User: The target is FadD13, a bacterial long-chain-fatty-acid–CoA ligase, and the binder is a 94-residue minibinder.

Target sequence: MTRRKFDPEATLDLVDRHQATGLCVVPVMFDRIMDLPDEVRRRYSCRSLRFATASGSRMRPDVVTRFMDEFGDVIYNNYNATEAGMIATATPADLRAAPDTAGKPAVGTEIRILDSEFREVPTGEVGQIFVRNSNRFDGYTSGSTKDFHQGFMASGDVGRLDDAGRLYVVGRDDEMIVSGGENVYPIEVEKTLMAHPDVAEAAVLGVDDEQYGQRLAAFVVLADGSTVGADALKQHVRENLANYKVPREVVVLDELPRSSTGKIVRRDLLDRLSG

Starting binder: SDDKPNIKPFLLPDNARIIPFNAEDDTPYFIRLKYNKEDNTYDVFFFVDDDDDDDDIDEKQQRKVKKQIPEFFGIDEDKVILFSGDDEDDILDD

Modelled complex:
């Protein structure tokens, strides 16, 4: 056998049977565990767990909260980037305080949030995530762009720090949309749309625009039975984000086009606008 | 080693640490960690889903885990006793 299938119930059963203190997974496995029917999941106490670790993609804040409510304050999540290596770790305390945080700087790591002129931005403001790792040696691809400032290397991501020193990753620098001279990160708008109870999925793209350079277009899949209109979704964004982050267009689709790897097929979405 | 280990038995520090291990090939890894008061050491049992006829963790992964667990807990690597195999009951019975 060359690859093992993840079984969420069997995983919980193994924790209990072996009295495991640690469970090492990827973020999507928490989703799969919490998708189990309540009556199945509740058969397993998992009281032996002291930590459950994940690395890779961003965890869903609602799943983090639910998992910890049921199984204890045990989740630790790593945030790293190919160019910069290990950046931050979110502890259970971090995730309780801010379930969408990437956490605080990893051991031996310093984080700065810099603007395009390499000046440190005020706390809470978004900028480029720069990292200095005293004990990490990659030797490859790191620094290929030579975006070093005082020994700090660009991560390729953008984000902000809060007053407690927690990092929030807002998006990829190369996915930023510049609309009317304002920087907009698609994932921030997507999260706001998906917080609407009638929205099941959302994707936001930048579209070339003669007046603004780029404009925002949102593509949404509605929850079953919903008939919410585009204007209501724009108003929802306007109520929760700055006005320049409101999509000019909201297109309702039956499904989002995805490749065989699950990535959004941006060209297919753009074709629906150019009609 | 440092005179001030910041690790309590069965409690993890609140500080951000390097995550000790990431799953490969979407296979969950399970860890059982036991603190031995008498010699101030930690038994670390590593195992995977026991539905697999060959559930050994390869030596490369074992070395990776042996290195990362001490960093995560802030303890000396020489205080960690790594156990691997099909069943921790066999080790505990010895």
């Amino acid at each position: 056998m060359t690859r093992r299938k993840f079984d969420p119930e069997a995983t919980l059963d193994l924790v209990d049977r072996h009295q495991a203190t640690g469970l090492c997974v990827v973020p999507v496995m928490f989703d799969r565990i919490m998708d189990l029917p309540d009556e199945v999941r509740r058969r397993y106490s998992c009281r032996s767990l002291r930590f459950a670790t994940a690395s890779g993609s961003r965890m869903r804040p609602d799943v983090v909260t639910r998992f910890m409510d049921e199984f204890g304050d045990v989740i630790y999540n790593n945030y790293n980037a190919t160019e910069a290596g290990m950046i931050a770790t979110a502890t259970p305390a971090d995730l309780r305080a801010a379930p969408d945080t990437a956490g605080k700087p990893a051991v031996g790591t310093e984080i700065r949030i810099l603007d395009s002129e390499f000046r440190e931005v005020p706390t809470g403001e978004v900028g480029q995530i720069f990292v200095r790792n005293s004990n990490r040696f990659d030797g490859y691809t790191s620094g290929s762009t030579k975006d070093f400032h005082q020994g700090f290397m660009a991560s390729g991501d953008v984000g902000r720090l809060d007053d407690a020193g927690r990092l929030y990753v807002v998006g990829r620098d190369d996915e930023m949309i510049v609309s009317g001279g304002e920087n907009v990160y698609p994932i921030e708008v997507e999260k706001t749309l998906m917080a609407h109870p009638d929205v099941a999925e959302a994707a936001v793209l930048g579209v070339d625009d003669e007046q603004y350079g780029q404009r925002l277009a949102a593509f949404v899949v509605l929850a079953d039975g919903s008939t919410v209109g585009a204007d209501a979704l724009k108003q929802h964004v306007r109520e929760n984000l700055a006005n320049y982050k409101v999509p000019r267009e909201v297109v309702v689709l039956d499904e989002l086009p995805r490749s065989s790897t699950g990535k959004i097929v941006r060209r297919d979405l753009l074709d629906r606008l150019s009609g | 080693s440092d005179d001030k280990p910041n690790i309590k038995p069965f409690l993890l520090p609140d500080n951000a640490r390097i995550i000790p291990f990431n799953a490969e090939d979407d296979t969950p890894y399970f860890i059982r960690l036991k603190y031995n008061k008498e010699d101030n050491t930690y038994d670390v049992f590593f195992f995977v889903d026991d539905d697999d006829d060959d559930d050994d963790i390869d030596e490369k992964q074992q070395r990776k885990v042996k290195k990362q667990i001490p960093e995560f807990f802030g303890i000396d690597e020489d205080k960690v006793i790594l156990f691997s195999g099909d069943d921790e009951d066999d080790i505990l019975d010895d």

What is the site like?

Advisor: It centres on target strand residues Thr21 to Val25, with Phe51, Tyr76 and a helix carrying Leu14, Val15 and His18 nearby. The binder's first strand pairs with that target strand through backbone hydrogen bonds, while the preceding loop lies across neighbouring surface. Every structure and effect here is computed, not measured.

User: Do Arg17→Glu, Asp26→Leu and Pro28→Asn together cost the binder anything?

Advisor: Yes, much predicted binding is lost. Binder Pro28 rests against target Phe6 and Met29, whereas Asp26 only grazes the target and Arg17 has no lasting contact. The variant cannot be placed reliably. Polar asparagine may suit that greasy patch poorly, but no change is isolated. The start remains the working design.

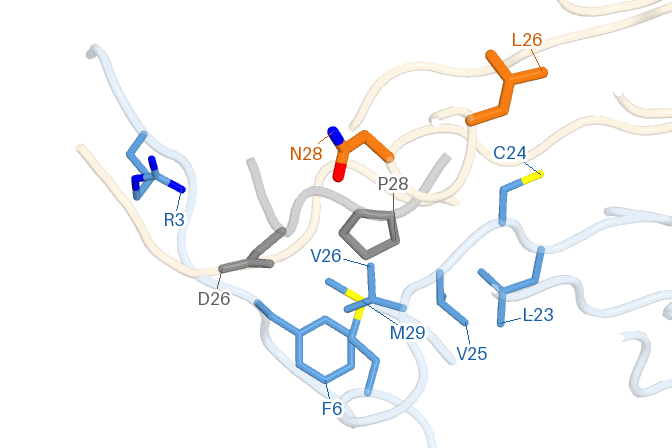
Pro28→Asn and Asp26→Leu near target Phe6 and Met29, with old side chains gray, new ones orange and target residues blue. In every panel, a dashed line is a polar contact in that particular model; the discussion ignores those that don't recur across predictions.

User: Is the variant with Phe30→Ile and Ile31→Val a poorer binder than the working design?

Advisor: Yes, it is predicted to be poorer, and is dropped. Binder Phe30 nestles among target Thr11, Leu14, Val15, Ala20 and Leu23, while Ile31 pairs with the target strand and touches its Phe51. No dependable structure emerges. Both side chains shrink, so less hydrophobic burial is a possible cause.

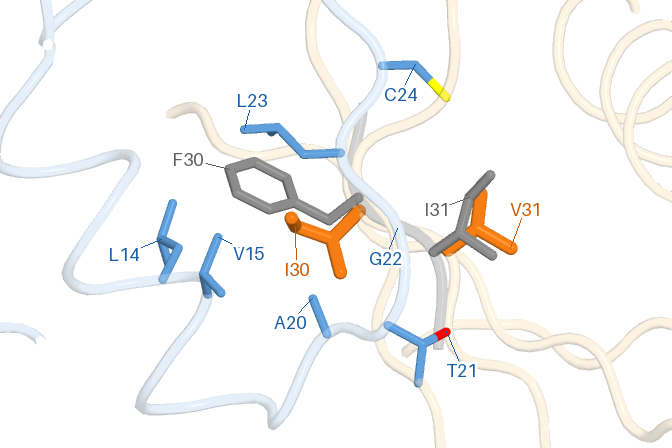
Phe30→Ile and Ile31→Val beside target Leu14, Val15 and Gly22.

User: Would Asp50→Gly be a gain or a loss for binding?

Advisor: Neither one, by prediction. Asp50, on the binder's second strand, has no stable partner, and glycine merely brushes target Arg4, so there seems little to lose. The working design stays.

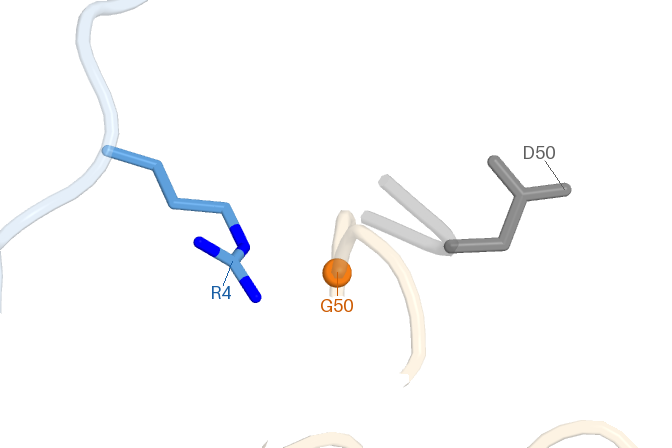
Asp50→Gly near target Arg4.

User: Does Arg17→Lys with Asp50→Gly weaken the interaction?

Advisor: No, the modelled interaction is essentially unaffected. Unlike the arginine, binder Lys17 reaches target Met86, and binder Ile7 meets target Thr21. However, binder Lys4 approaches the similarly positive target Arg50, perhaps offsetting those gains. Neither change is kept.

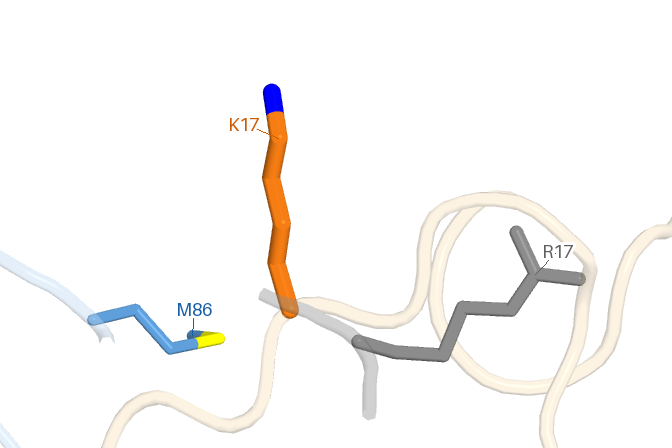
Arg17→Lys near target Met86.

User: How would Leu12→Phe change engagement with the target?

Advisor: It weakens predicted engagement and is set aside. Leu12, in the binder's loop, leans on target Tyr76. A bulkier, rigid ring may not fit there, though the variant's placement is too uncertain to tell.

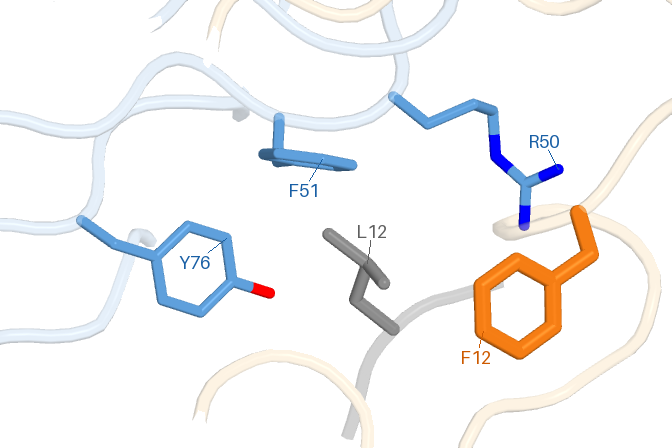
Leu12→Phe with target Arg50, Phe51 and Tyr76.

User: Is Leu33→Phe a gain-of-affinity substitution?

Advisor: No, it reduces predicted affinity, so leucine stays. Binder Leu33 hydrogen-bonds through its backbone to target Thr21. Phenylalanine could offer the same bond, so its bulk may be the trouble, but there is no trustworthy structure to check.

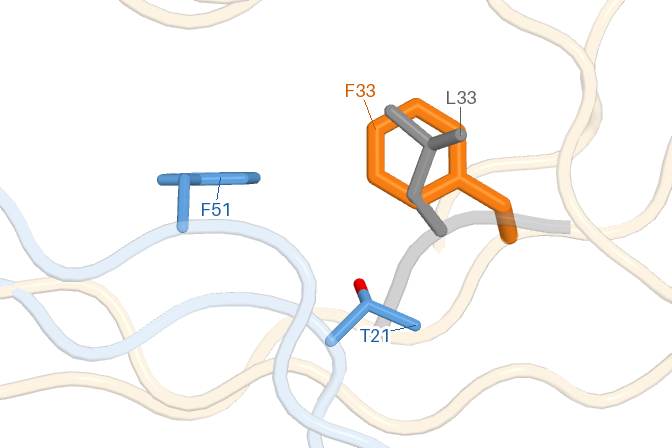
Leu33→Phe beside target Thr21 and Phe51.

User: Do Pro13→Gly and Pro20→Asp cost us anything in binding?

Advisor: No, the pair gains predicted binding and enters the working design. Neither loop proline holds a contact, nor does the new Gly13, but Asp20 lies against target Met86, and binder Ala16 now meets target Tyr76. Removing two rigid prolines may let the loop settle onto the target, although their contributions cannot be separated.

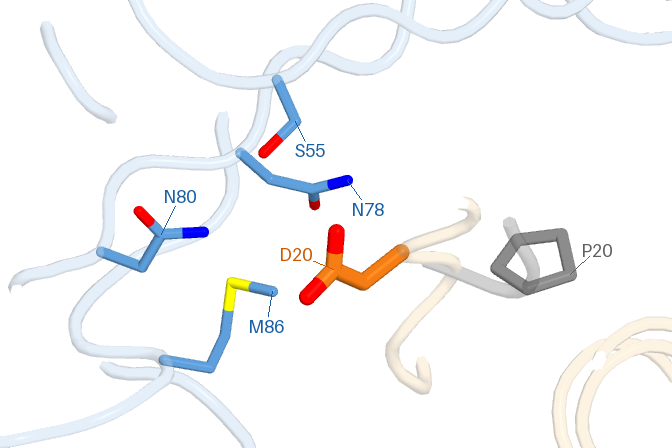
Pro20→Asp among target Ser55, Asn78 and Met86.

User: Do Asp26→Asn, Ile31→Val and Arg32→Lys make a poorer binder?

Advisor: No, a better one is predicted, and all three carry forward. Binder position 26 trades target Phe6 for Arg4 and Met29. Val31 retains the strand pairing with target Thr21 and Gly22, though another bond to Thr21 goes. Where Arg32 touches target Gln19, Lys32 lies against target His18 and hydrogen-bonds to its backbone. That may secure the strand, but credit belongs to the set.

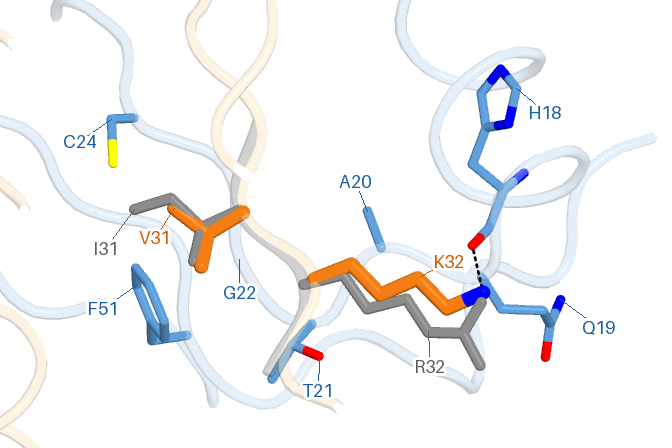
Ile31→Val and Arg32→Lys alongside target His18, Gln19, Thr21 and Gly22.

User: Would Lys32→Arg with Leu33→Glu be a gain or a loss?

Advisor: A large predicted loss, so both are discarded. Arg32 keeps the bond to target His18 but leans on Gln19, and Glu33 replaces leucine's packing against target Thr21 with a hydrogen bond. The binder shifts, separating its Pro9 from target Tyr76 and breaking its Asp14 salt bridge to target Lys104. The contacts gained apparently cannot repay those losses.

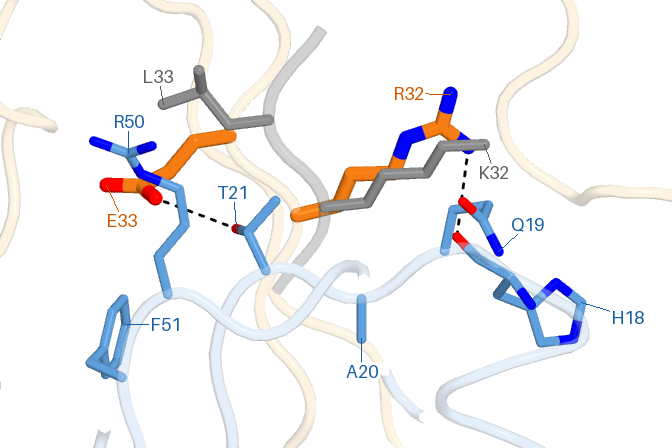
Lys32→Arg and Leu33→Glu near target His18, Gln19 and Thr21.

User: Does Ile18→Glu weaken the interaction?

Advisor: Yes, the computed interaction weakens sharply, and isoleucine stays. Binder Ile18 only skims target Asn78 and Thr89. Glutamate reaches target Met86, but binder Asp14 and Arg17 lose their packing against target Lys104 and Val107, respectively. A charge beside nonpolar methionine may unsettle the loop.

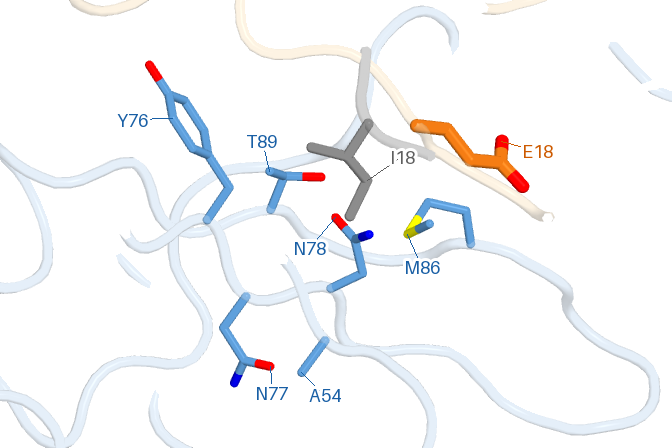
Ile18→Glu among target Asn78, Met86 and Thr89.

User: How would Phe30→Ile with Asp50→Gly change engagement?

Advisor: It greatly weakens predicted engagement, and neither is kept. Ile30 still touches target Leu14 and Val15 and adds Ala20, but misses Thr11 and Leu23, which the ring reaches. In this working design, binder Asp50 forms a salt bridge with target Lys5, so glycine now removes a contact. The binder also moves, losing loop contacts with target Tyr76 and Lys104. Either change could be responsible.

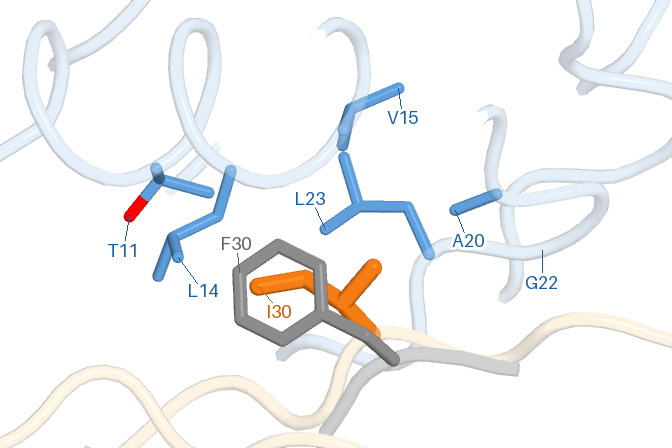
Phe30→Ile amid target Thr11, Leu14, Val15 and Leu23.

User: Are Arg17→Lys, Ile18→Glu and Ile19→Val a gain-of-affinity combination?

Advisor: No, expected affinity falls steeply, and the working design stands. Binder Arg17 rests on target Val107, and Ile19 on target Phe51; the variant has no reliable placement. Ile18→Glu is damaging alone and may suffice to explain this.

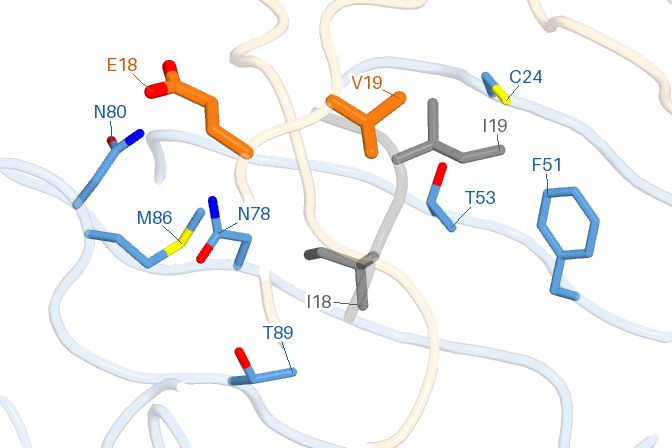
Ile18→Glu and Ile19→Val near target Phe51, Asn78 and Met86.

User: Do Ser84→Arg and Asp86→Glu cost any binding?

Advisor: Yes, predicted binding is lost, so both are dropped. Neither original residue contacts the target steadily, nor does Arg84 on the binder's third strand. The longer Glu86 hydrogen-bonds from a loop to target His18, while binder Glu88 and Leu92 lose their packing there. The new bond may displace more useful contacts.

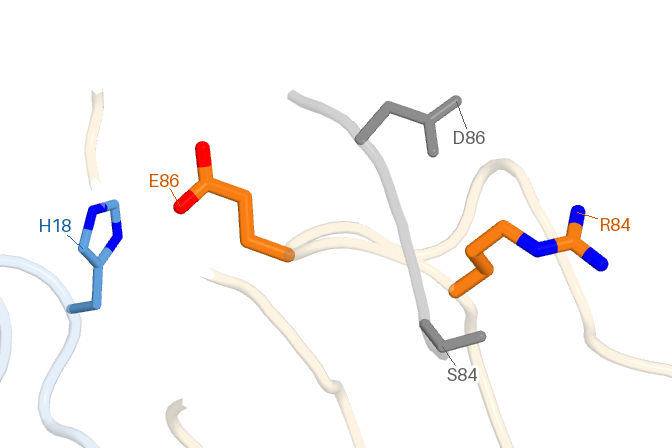
Asp86→Glu and Ser84→Arg with target His18.

User: Is the Pro28→Ala variant a poorer binder than the working design?

Advisor: No, it is predicted to bind better and becomes the working design. Both residues touch target Phe6, and binder Val31 even loses its packing against target Gly22, so contacts do not explain the gain. Alanine restores a backbone NH and may allow a more regular strand.

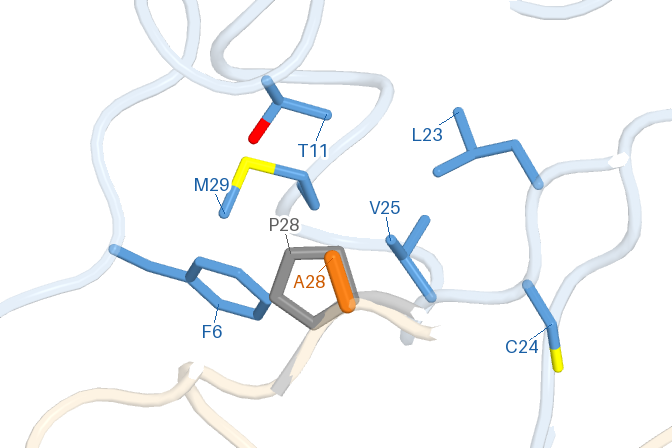
Pro28→Ala beside target Phe6, Cys24 and Met29.

User: Would Arg17→Lys alone be a gain or a loss?

Advisor: A large loss in predicted binding, so arginine stays. Binder Arg17 lies against target Val107, whereas lysine finds no lasting partner. The binder repositions, losing its Pro9 contact with target Tyr76, its Leu12 contact with Val107 and its Asp14 salt bridge to Lys104. Charge is conserved, so arginine's reach or flat tip probably matters. The earlier tolerance of lysine fits, since that design's arginine has no contact to lose.

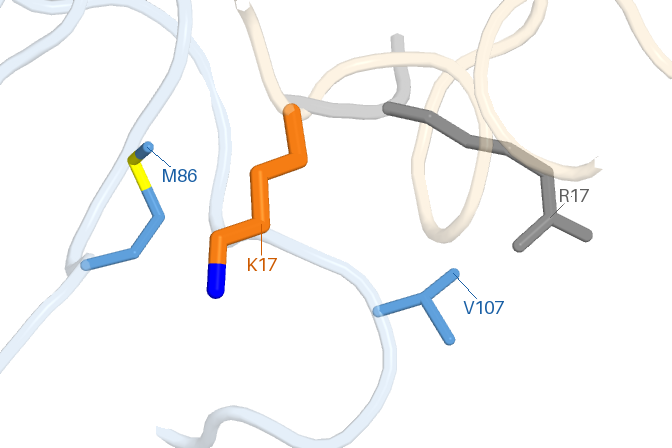
Arg17→Lys with target Met86 and Val107.

User: Does Arg17→Lys with Ile19→Val weaken the interaction?

Advisor: Yes, the predicted interaction weakens severely, and neither is kept. Binder Ile19 fits against target Phe51 and Thr53, with backbone hydrogen bonds to Thr53 and Asn78. No convincing pose emerges for the variant. Valine may fill that space less well, but lysine alone already causes a large loss.

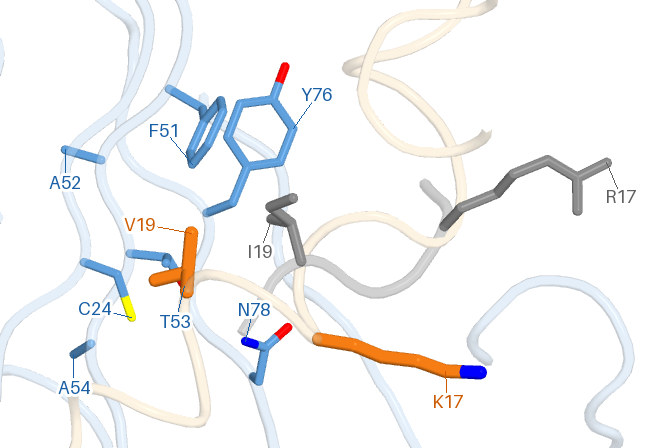
Ile19→Val and Arg17→Lys near target Phe51, Thr53 and Asn78.

User: Which design is best overall?

Advisor: The one carrying Pro13→Gly, Pro20→Asp, Asp26→Asn, Pro28→Ala, Ile31→Val and Arg32→Lys. It is predicted to bind far better than the start, with a confidently modelled interface.

Final binder: SDDKPNIKPFLLGDNARIIDFNAEDNTAYFVKLKYNKEDNTYDVFFFVDDDDDDDDIDEKQQRKVKKQIPEFFGIDEDKVILFSGDDEDDILDD

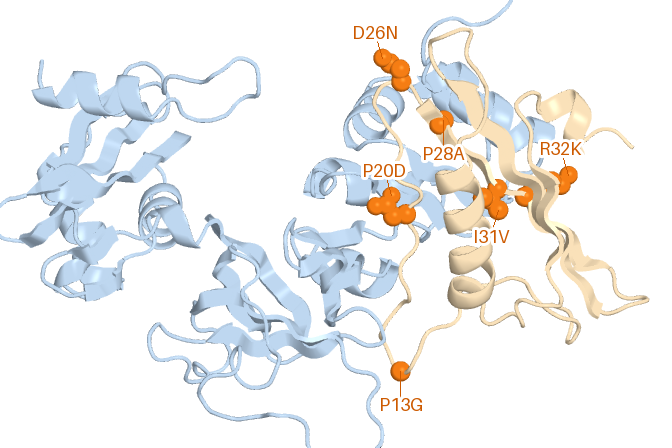
The final complex, with the target pale blue, the binder pale orange and side chains that differ from the start as orange spheres.

User: What does this target want from a binder?

Advisor: The predictions favor a strand whose Tyr29 and Val31 pair with the target backbone at Cys24, Thr21 and Gly22. Along that binder strand, they favor alanine over proline at 28, an aromatic ring at 30 against the target helix, lysine at 32 by target His18 and leucine at 33, although the evidence for 30 and 32 comes from combined changes. Hydrophobic binder residues Ile19, Phe21, Ile69, Phe72 and Phe73 surround target Phe51.

They also favor a closely fitted binder loop, with Leu12 and Arg17 on target Val107, acidic Asp14 at target Lys104, and nonpolar Ile18 alongside Asp20 at target Met86. They argue against phenylalanine at binder positions 12 or 33, glutamate at 18, keeping both prolines at 13 and 20, and lysine at 17 once arginine has a partner.